# Mutations in a minibinder against a bacterial DUF2971 domain-containing protein

Target sequence: MAYDYKKWKERMSERQDLSSSLVHLTRAAEIDGKSLSAVDVLLKILREKKLLGSTTAKGFIRGKRSAVCFQDAPLYSIAQNLKFEKELSREQHARHRYSGCGLVFSKYYLFQNGCRPVIYDKVETGKSYIDESELYRLVCFDMSDTKNIIDWSHEREWRMVGDFEFKIGWSAVVLETKEDYREFIKKVVLPENGGILDAICGVIVLDALVM

Starting binder, a 70-residue minibinder: SEKVKFFLEIVAEEAQKIVLLFRRENISGEFVMYVHFIDDGENYYHVVYIYYDAEKDEYAIVVGEYDEDD

Predicted starting complex, target first:
Amino acid sequence: MAYDYKKWKERMSERQDLSSSLVHLTRAAEIDGKSLSAVDVLLKILREKKLLGSTTAKGFIRGKRSAVCFQDAPLYSIAQNLKFEKELSREQHARHRYSGCGLVFSKYYLFQNGCRPVIYDKVETGKSYIDESELYRLVCFDMSDTKNIIDWSHEREWRMVGDFEFKIGWSAVVLETKEDYREFIKKVVLPENGGILDAICGVIVLDALVM
Amino acid sequence: SEKVKFFLEIVAEEAQKIVLLFRRENISGEFVMYVHFIDDGENYYHVVYIYYDAEKDEYAIVVGEYDEDD
């Protein structure tokens, strides 16, 4: 059954686990020997108005094409998952993948620009029917061995092939903590970031999720 | 402006998600998110506060203002 846009928005609004938005999370990085915080990376993206695609070597993207990754989940759900991942990383002494800082876009806007949900299947099975040009959408799901289950469906991932040059006015900033917000504000008012705060649609701070 | 309307729709949708979650899970706690946007050159700082109102037996969404220094 197909929906017009208004009915689709109503459907998305009626369940706590659905979203009409997609989120791109940033993480700290090292560039030219300098450490950049998740906020520094976010501001770099906003200055450039461009998200760079990842490849197989760096982002585990299958196929020959790079892609930008997004999560299809409400902001509270993303915050809960990050808390779980941070605790897991601390217990196993591993790096966690993302911070709670990033950009929020309309799902409709990203779909119109070629963003698509990923396809879940066993790798060899997916490769047998997915054309090379679309392999960037294949994410492994495999329960063949109950001692080695591979399931990334909780990421609820969408991918856009290549790089994405976005309209800054249709991006919202999400920040995990008040400390991230203080860092963002302190830096966004610097001359190199002139105009960014006025150009984005707004800033959301997910300071805490109470229970 | 159009971007502010878009932003406020994102905020409103998220607030609704929290109410639905709280209602489904019978949560009597609180949720707070802070928003900051610029409209016609003016800064706006809102706090969106969601809680269970025991007197009315319903969940409430309250929007207030906060100090940018917080």

All structures and binding outcomes described here came from computational prediction, and none was measured.

## Round 1: phenylalanine 7 to serine, isoleucine 38 to leucine, aspartate 70 to glutamate

As a variant of the starting design, the initial running best, this was predicted to be a much weaker binder. No reliable pose was found. In the binder's helix, Phe7 had packed against target Ala172 and the stretch from Cys201 to Ile204, a largely nonpolar patch that serine was probably too small to fill. Ile38, on the first strand, had covered target Leu197 and Asp198, while the terminal Asp70 had only grazed the target.

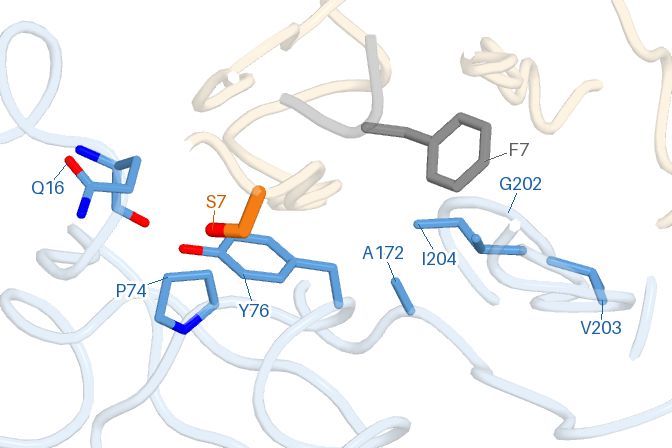
Phenylalanine 7 to serine, laid onto the earlier pose near target Ala172 and Ile204, with the old side chain gray, the new one orange and target residues blue. In every panel, a dashed line is a polar contact in that particular model; a bond that most other predictions lack is treated as absent in the text.

## Round 2: glutamate 2 to tyrosine, phenylalanine 6 to methionine, aspartate 70 to glutamate

For this variant, predicted affinity stayed about level with the running best. Helical Phe6 had packed against target Ser106, Trp170 and Cys201, and methionine retained only Trp170. Neither Tyr2 nor Glu70 made a lasting contact. Binder Glu13 lost its salt bridge to target Lys9, suggesting that this pairing was dispensable. The mutations were not kept.

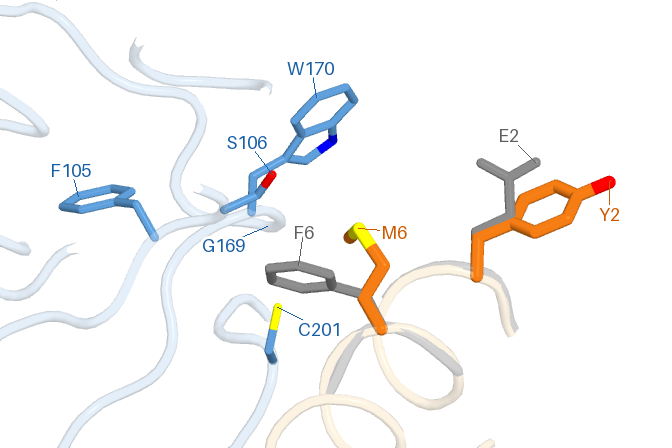
Phenylalanine 6 to methionine and glutamate 2 to tyrosine, with target Ser106, Trp170 and Cys201.

## Round 3: glutamate 13 to methionine, arginine 24 to tyrosine, isoleucine 27 to tryptophan

These mutations led to a large loss of predicted affinity. The complex could not be modelled with confidence. Besides its salt bridge, Glu13 had hydrogen-bonded to target Ser20, including its backbone, a role poorly suited to methionine. Helical Arg24 had rested on target Gln16 and loop residue Ile27 on target Met211, so the bulky aromatic replacements may also have contributed.

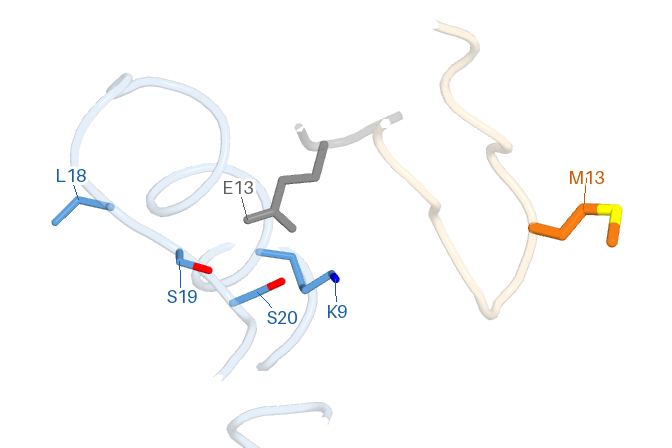
Glutamate 13 to methionine, laid onto the earlier pose near target Lys9 and Ser20.

## Round 4: arginine 24 to serine, isoleucine 27 to lysine, glutamate 30 to valine

This set was evaluated for its effect on binding, and the prediction was neutral. Ser24 replaced packing on target Gln16 with a hydrogen bond to it. Lys27 gave up the contact with target Met211, and Val30, on the first strand, only brushed target Val210 and Met211. These positions appeared peripheral, and the running best was unchanged.

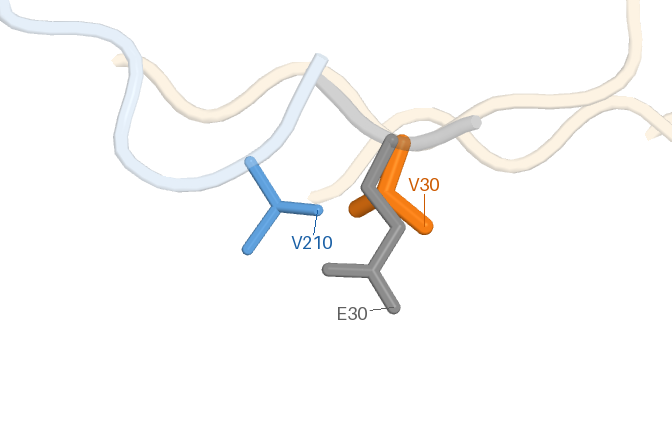
Glutamate 30 to valine, beside target Val210.

## Round 5: phenylalanine 7 to tyrosine, glutamate 14 to glutamine, valine 35 to phenylalanine

This binder was predicted to bind far more weakly than the running best. Tyr7 gained a hydrogen bond to the backbone of target Val203 but lost target Ala172, perhaps because the site accommodated the added hydroxyl poorly. Helical Gln14 kept the backbone hydrogen bond to target Leu75 but lost that to Tyr76. Phe35, on the first strand, packed against target Ile204. The new contacts evidently did not compensate.

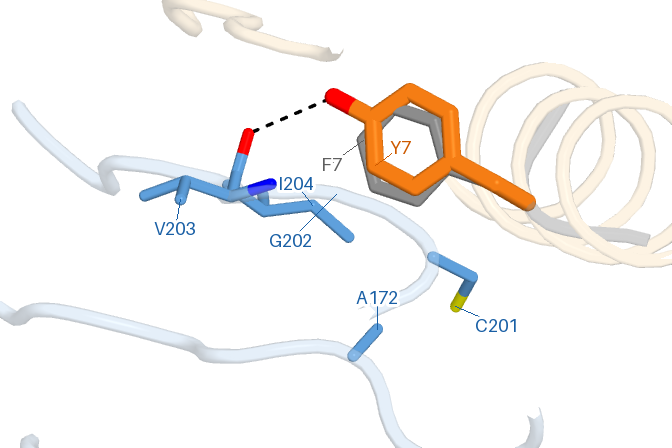
Phenylalanine 7 to tyrosine, with target Ala172, Val203 and Ile204.

## Round 6: phenylalanine 6 to tyrosine, glutamate 14 to methionine, isoleucine 27 to valine

This variant was predicted to be about as effective a binder as the running best. Tyr6 preserved the phenylalanine's packing and added hydrogen bonds to the backbone of target Ser106 and Trp170. Met14 traded backbone hydrogen bonds for nonpolar packing on target Leu75, Ile204 and Leu206. Val27 made no stable contact, and binder Ile10 lost target Val104. Gains and losses may have cancelled, and the mutations were not retained.

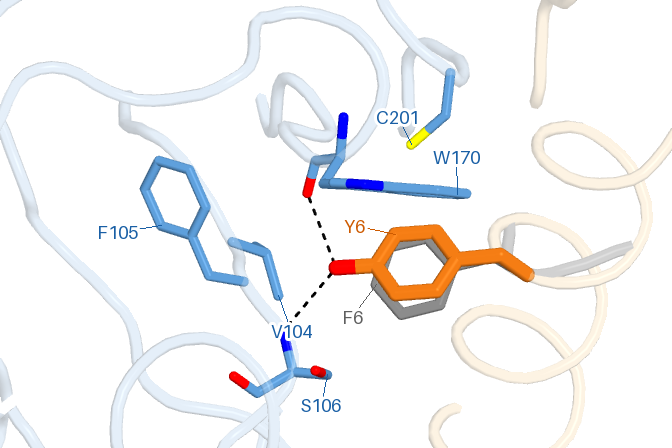
Phenylalanine 6 to tyrosine, with target Ser106, Trp170 and Cys201.

## Round 7: phenylalanine 7 to tyrosine, lysine 17 to glutamate, tyrosine 34 to phenylalanine

Predicted affinity fell sharply relative to the running best, and the binder's placement was uncertain. Helical Lys17 had donated hydrogen bonds to the backbone of target Met12, Arg15 and Leu18, which a glutamate carboxylate could not do. Phe34, on the first strand, lacked the hydroxyl suited to bonding with target Lys178. With Tyr7 also present, the loss could not be assigned to one mutation.

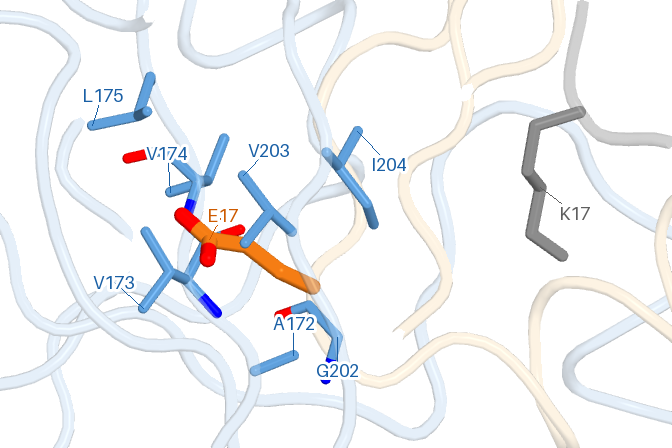
Lysine 17 to glutamate, laid onto the earlier pose, with target Ala172, Val203 and Ile204 among the residues drawn.

## Round 8: leucine 21 to glutamine, arginine 23 to lysine, tyrosine 66 to tryptophan

These mutations produced a gain in predicted affinity, and the variant became the running best. Loop residue Trp66 packed against target Tyr181, where the smaller tyrosine had made no lasting contact. In the helix, Gln21 maintained the leucine's packing on target Gln16 and Tyr76, and position 23 remained off the interface. Binder Glu14 gained target Pro74, while Ile27 lost target Met211. The new aromatic contact was a plausible cause, although it was not tested alone.

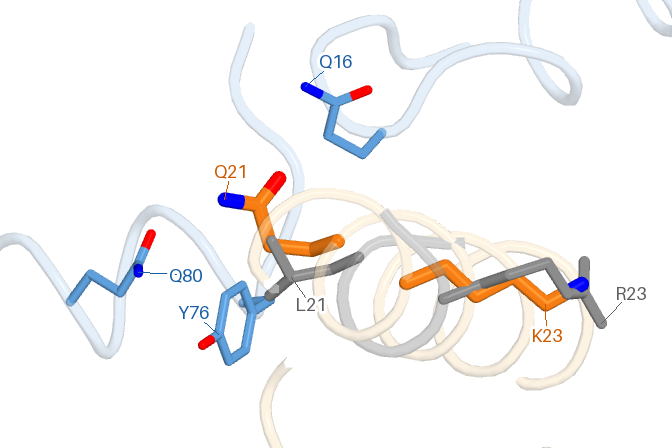
Leucine 21 to glutamine and arginine 23 to lysine, with target Gln16, Tyr76 and Gln80.

## Round 9: isoleucine 18 to valine, valine 32 to aspartate, valine 35 to isoleucine

The predicted effect of this set on binding was favorable, and all three mutations were carried forward. Helical Val18 still packed against target Tyr76. On the first strand, Asp32 lost a marginal contact with target Asp207, and Ile35 skimmed target Val203 and Ile204 as valine had. Binder Met33 newly packed against target Ile204, possibly reflecting better seating of the strand, but the contacts at the mutated positions did not explain the gain.

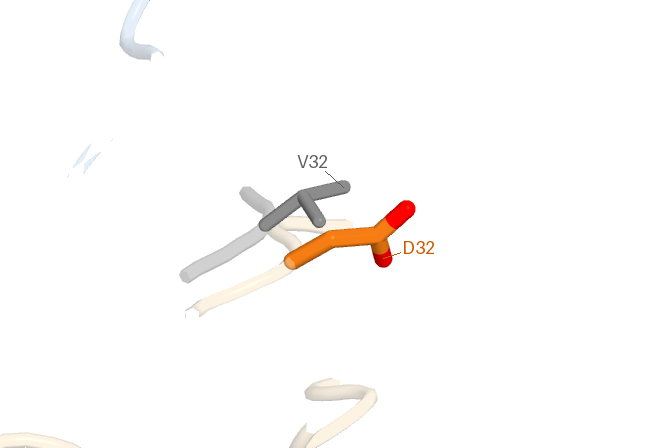
Valine 32 to aspartate, with no target residue close enough to be drawn.

## Round 10: lysine 3 to aspartate, glutamate 13 to glutamine, lysine 17 to proline

This binder was expected to bind much more weakly than the running best. It had no dependable pose. Near the start of the helix, Lys3 had hydrogen-bonded to the backbone of target Asp198 and Ile200, whose carbonyls would suit an amine better than aspartate. Pro17 removed the other backbone-binding lysine and may have distorted the helix, while Gln13 neutralized the partner of target Ser20.

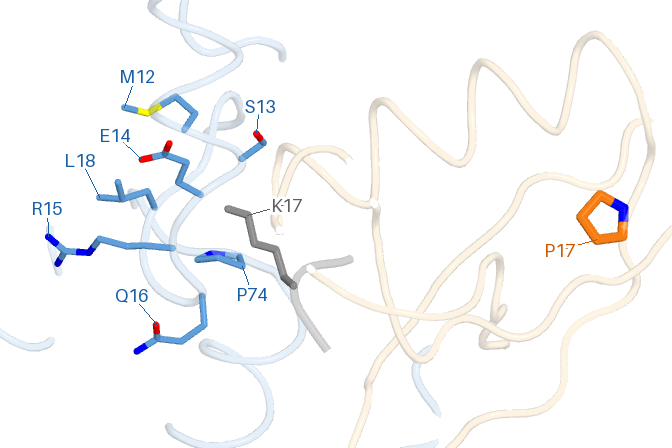
Lysine 17 to proline, laid onto the earlier pose near target Met12, Arg15 and Leu18.

## Round 11: phenylalanine 7 to serine, lysine 17 to alanine, leucine 20 to threonine

As a variant of the running best, this was predicted to be a far weaker binder. Ser7 hydrogen-bonded to the backbone of target Cys201 and Gly202 but no longer packed on Ala172, Val203 or Ile204. Ala17 lost the lysine's hydrogen bonds, and helical Thr20 only grazed target Arg15 and Gln16, against which leucine had packed. The shorter side chains probably left both regions underfilled.

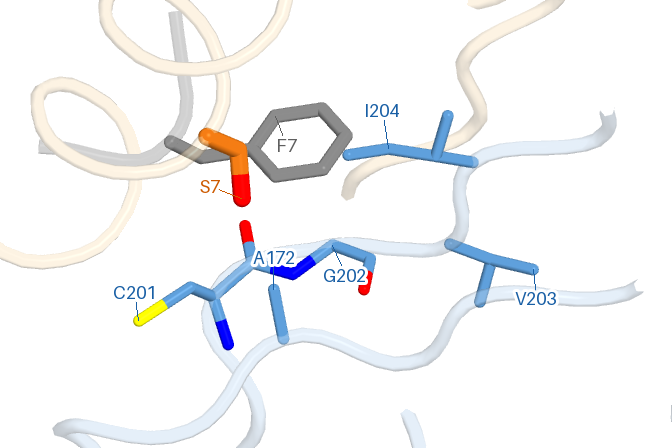
Phenylalanine 7 to serine, with target Ala172, Cys201, Gly202 and Ile204.

## Round 12: lysine 17 to glutamate, valine 18 to leucine, phenylalanine 31 to glutamine

For this variant, predicted affinity dropped far below the running best. Glu17 lay against target Tyr76 without the lysine's backbone hydrogen bonds, and Leu18 lost valine's contact with that tyrosine. On the first strand, Phe31 had packed against target Tyr76 and Leu206, whereas glutamine contacted Ala208 and hydrogen-bonded to its backbone. Polar anchoring and nonpolar packing were thus lost together.

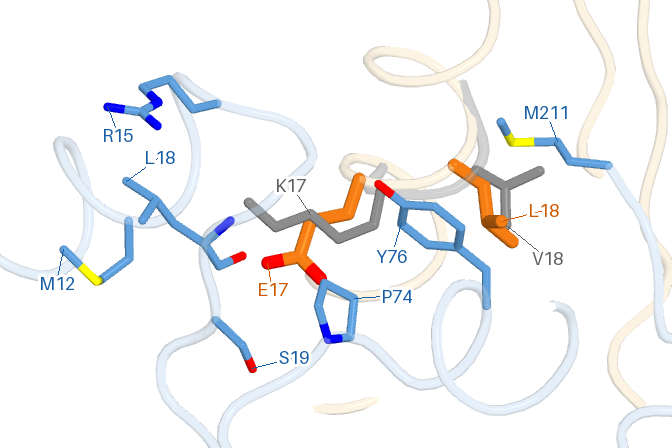
Lysine 17 to glutamate and valine 18 to leucine, with target Met12, Arg15, Leu18 and Tyr76.

## Round 13: glutamate 14 to glutamine, lysine 17 to methionine, phenylalanine 37 to leucine

These mutations gave a loss of predicted affinity. Met17 packed along target Gln16 to Ser19 and on Pro74 but made no hydrogen bonds, suggesting that a long side chain could not fully replace the amine. Gln14 held target Leu75 but lost Pro74, and strand residue 37 remained marginal. Elsewhere, binder Glu13 gained a hydrogen bond to target Ser19, and binder Tyr34 lost its bond to target Lys178.

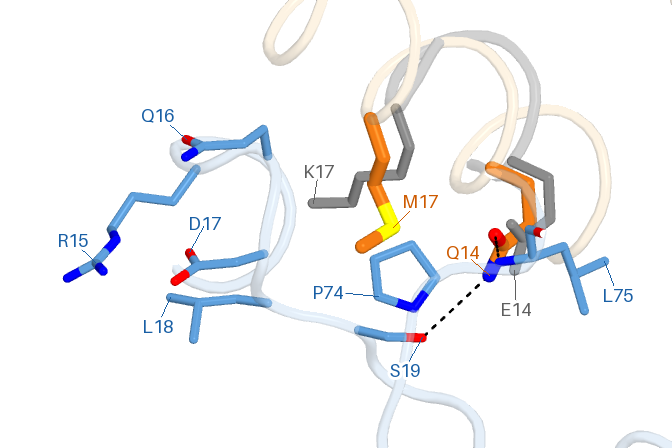
Lysine 17 to methionine and glutamate 14 to glutamine, with target Gln16, Leu18, Pro74 and Leu75.

## Round 14: lysine 3 to leucine, phenylalanine 37 to lysine, asparagine 43 to lysine

The predicted effect on binding was strongly unfavorable. Leu3 packed against target Gly169 and Trp170, abandoning the backbone of Asp198 and Ile200. Lys37 stayed at the margin, Lys43 on the second strand lost a faint contact with target Leu197, and binder Met33 left target Ile204. The missing Lys3 hydrogen bonds were a likely cause, though replacing Phe37 could also have disturbed the binder's fold.

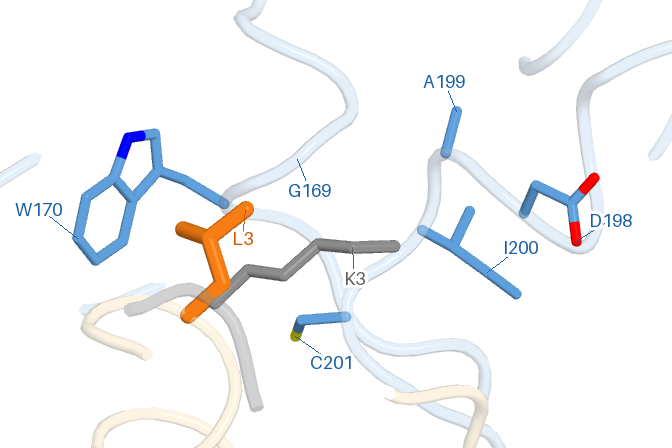
Lysine 3 to leucine, with target Gly169, Trp170, Asp198 and Ile200.

## Round 15: phenylalanine 31 to leucine, isoleucine 38 to lysine, asparagine 43 to arginine

This binder was predicted to bind more weakly than the running best. Leu31 packed against target Ala208 and Leu209 instead of Tyr76 and Leu206. Lys38 lost the isoleucine's packing on target Leu197 and Asp198, and Arg43 made no persistent contact. Contacts along the helix shifted in both directions, but poorer packing at both ends of the first strand may have accounted for the decline.

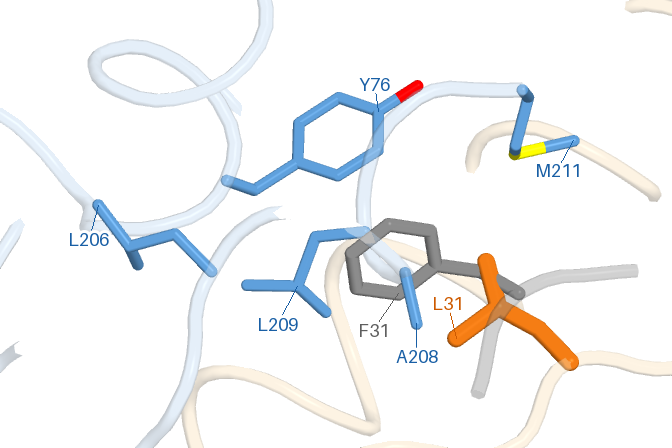
Phenylalanine 31 to leucine, with target Tyr76, Leu206, Ala208 and Leu209.

## Round 16: lysine 3 to isoleucine, phenylalanine 7 to leucine, phenylalanine 31 to lysine

This variant was predicted to be a much poorer binder than the running best, with no convincing docked arrangement. Ile3 could not supply the lysine's hydrogen bonds, Leu7 offered less surface to the patch around target Ile204, and Lys31 put a charge where a ring had met target Tyr76 and Leu206. Their individual effects were unresolved.

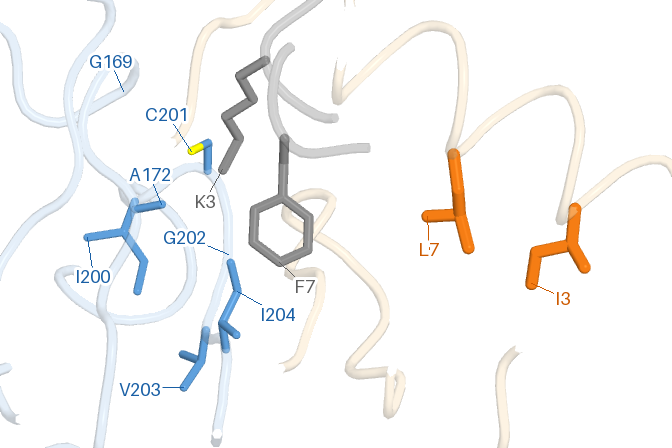
Phenylalanine 7 to leucine and lysine 3 to isoleucine, laid onto the earlier pose near target Ala172, Ile200 and Ile204.

## Round 17: isoleucine 10 to methionine, glutamate 14 to glycine, tyrosine 34 to phenylalanine

Predicted affinity fell relative to the running best. Helical Met10 kept target Val104 and added Ala172, but Gly14 lost the contacts with target Pro74 and Leu75 and may have loosened the helix. Phe34 preserved packing on target Lys178 and backbone pairing with Val205, while losing the hydrogen bond to Lys178.

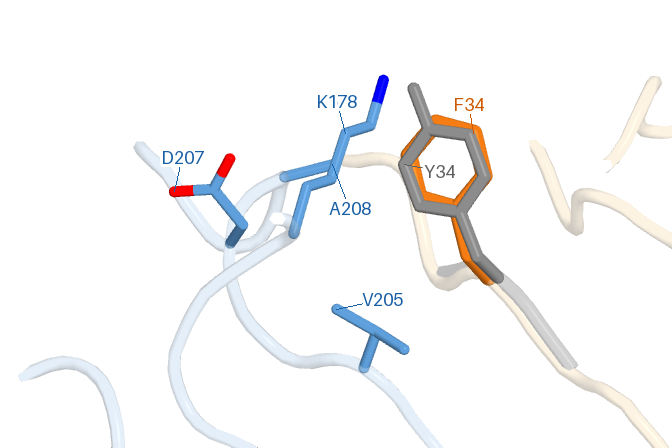
Tyrosine 34 to phenylalanine, with target Lys178 and Val205.

## Final design and the target's preferences

The best design was that of round 9, which carried Val18, Gln21, Lys23, Asp32, Ile35 and Trp66. It was predicted to bind better than the starting design, and its interface was modelled with confidence.

Final sequence: SEKVKFFLEIVAEEAQKVVLQFKRENISGEFDMYIHFIDDGENYYHVVYIYYDAEKDEYAIVVGEWDEDD

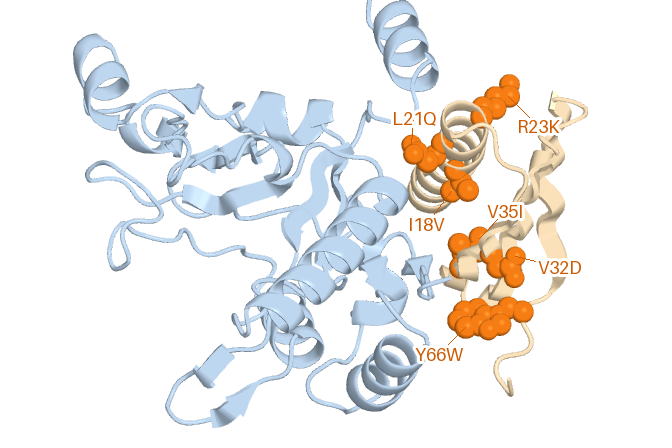
The final complex, with the target pale blue, the binder pale orange and side chains that differ from the start as orange spheres.

The predictions favored a helix anchored by Phe7 on the patch formed by target Ala172 and Cys201 to Ile204, with Lys3 and Lys17 donating hydrogen bonds to target backbone. Every variant altering one of these residues fared worse, although always alongside other mutations. Glu13 at target Ser20 also appeared worth keeping. Position 6 tolerated methionine or tyrosine, and position 14 accepted methionine, whereas variants with glutamine or glycine there did worse.

On the first strand, the models favored Tyr34 and His36, which paired with the backbone of target Val205 and Val203 and hydrogen-bonded to target Lys178 and Tyr181, respectively. They also favored an aromatic ring at position 31 and isoleucine at 38 for nonpolar packing, and Trp66 against target Tyr181 accompanied a predicted gain. The changes they disfavored were shrinking or hydroxylating Phe7, replacing either anchoring lysine with an acidic or nonpolar residue, and putting polar or charged side chains at positions 31 and 38.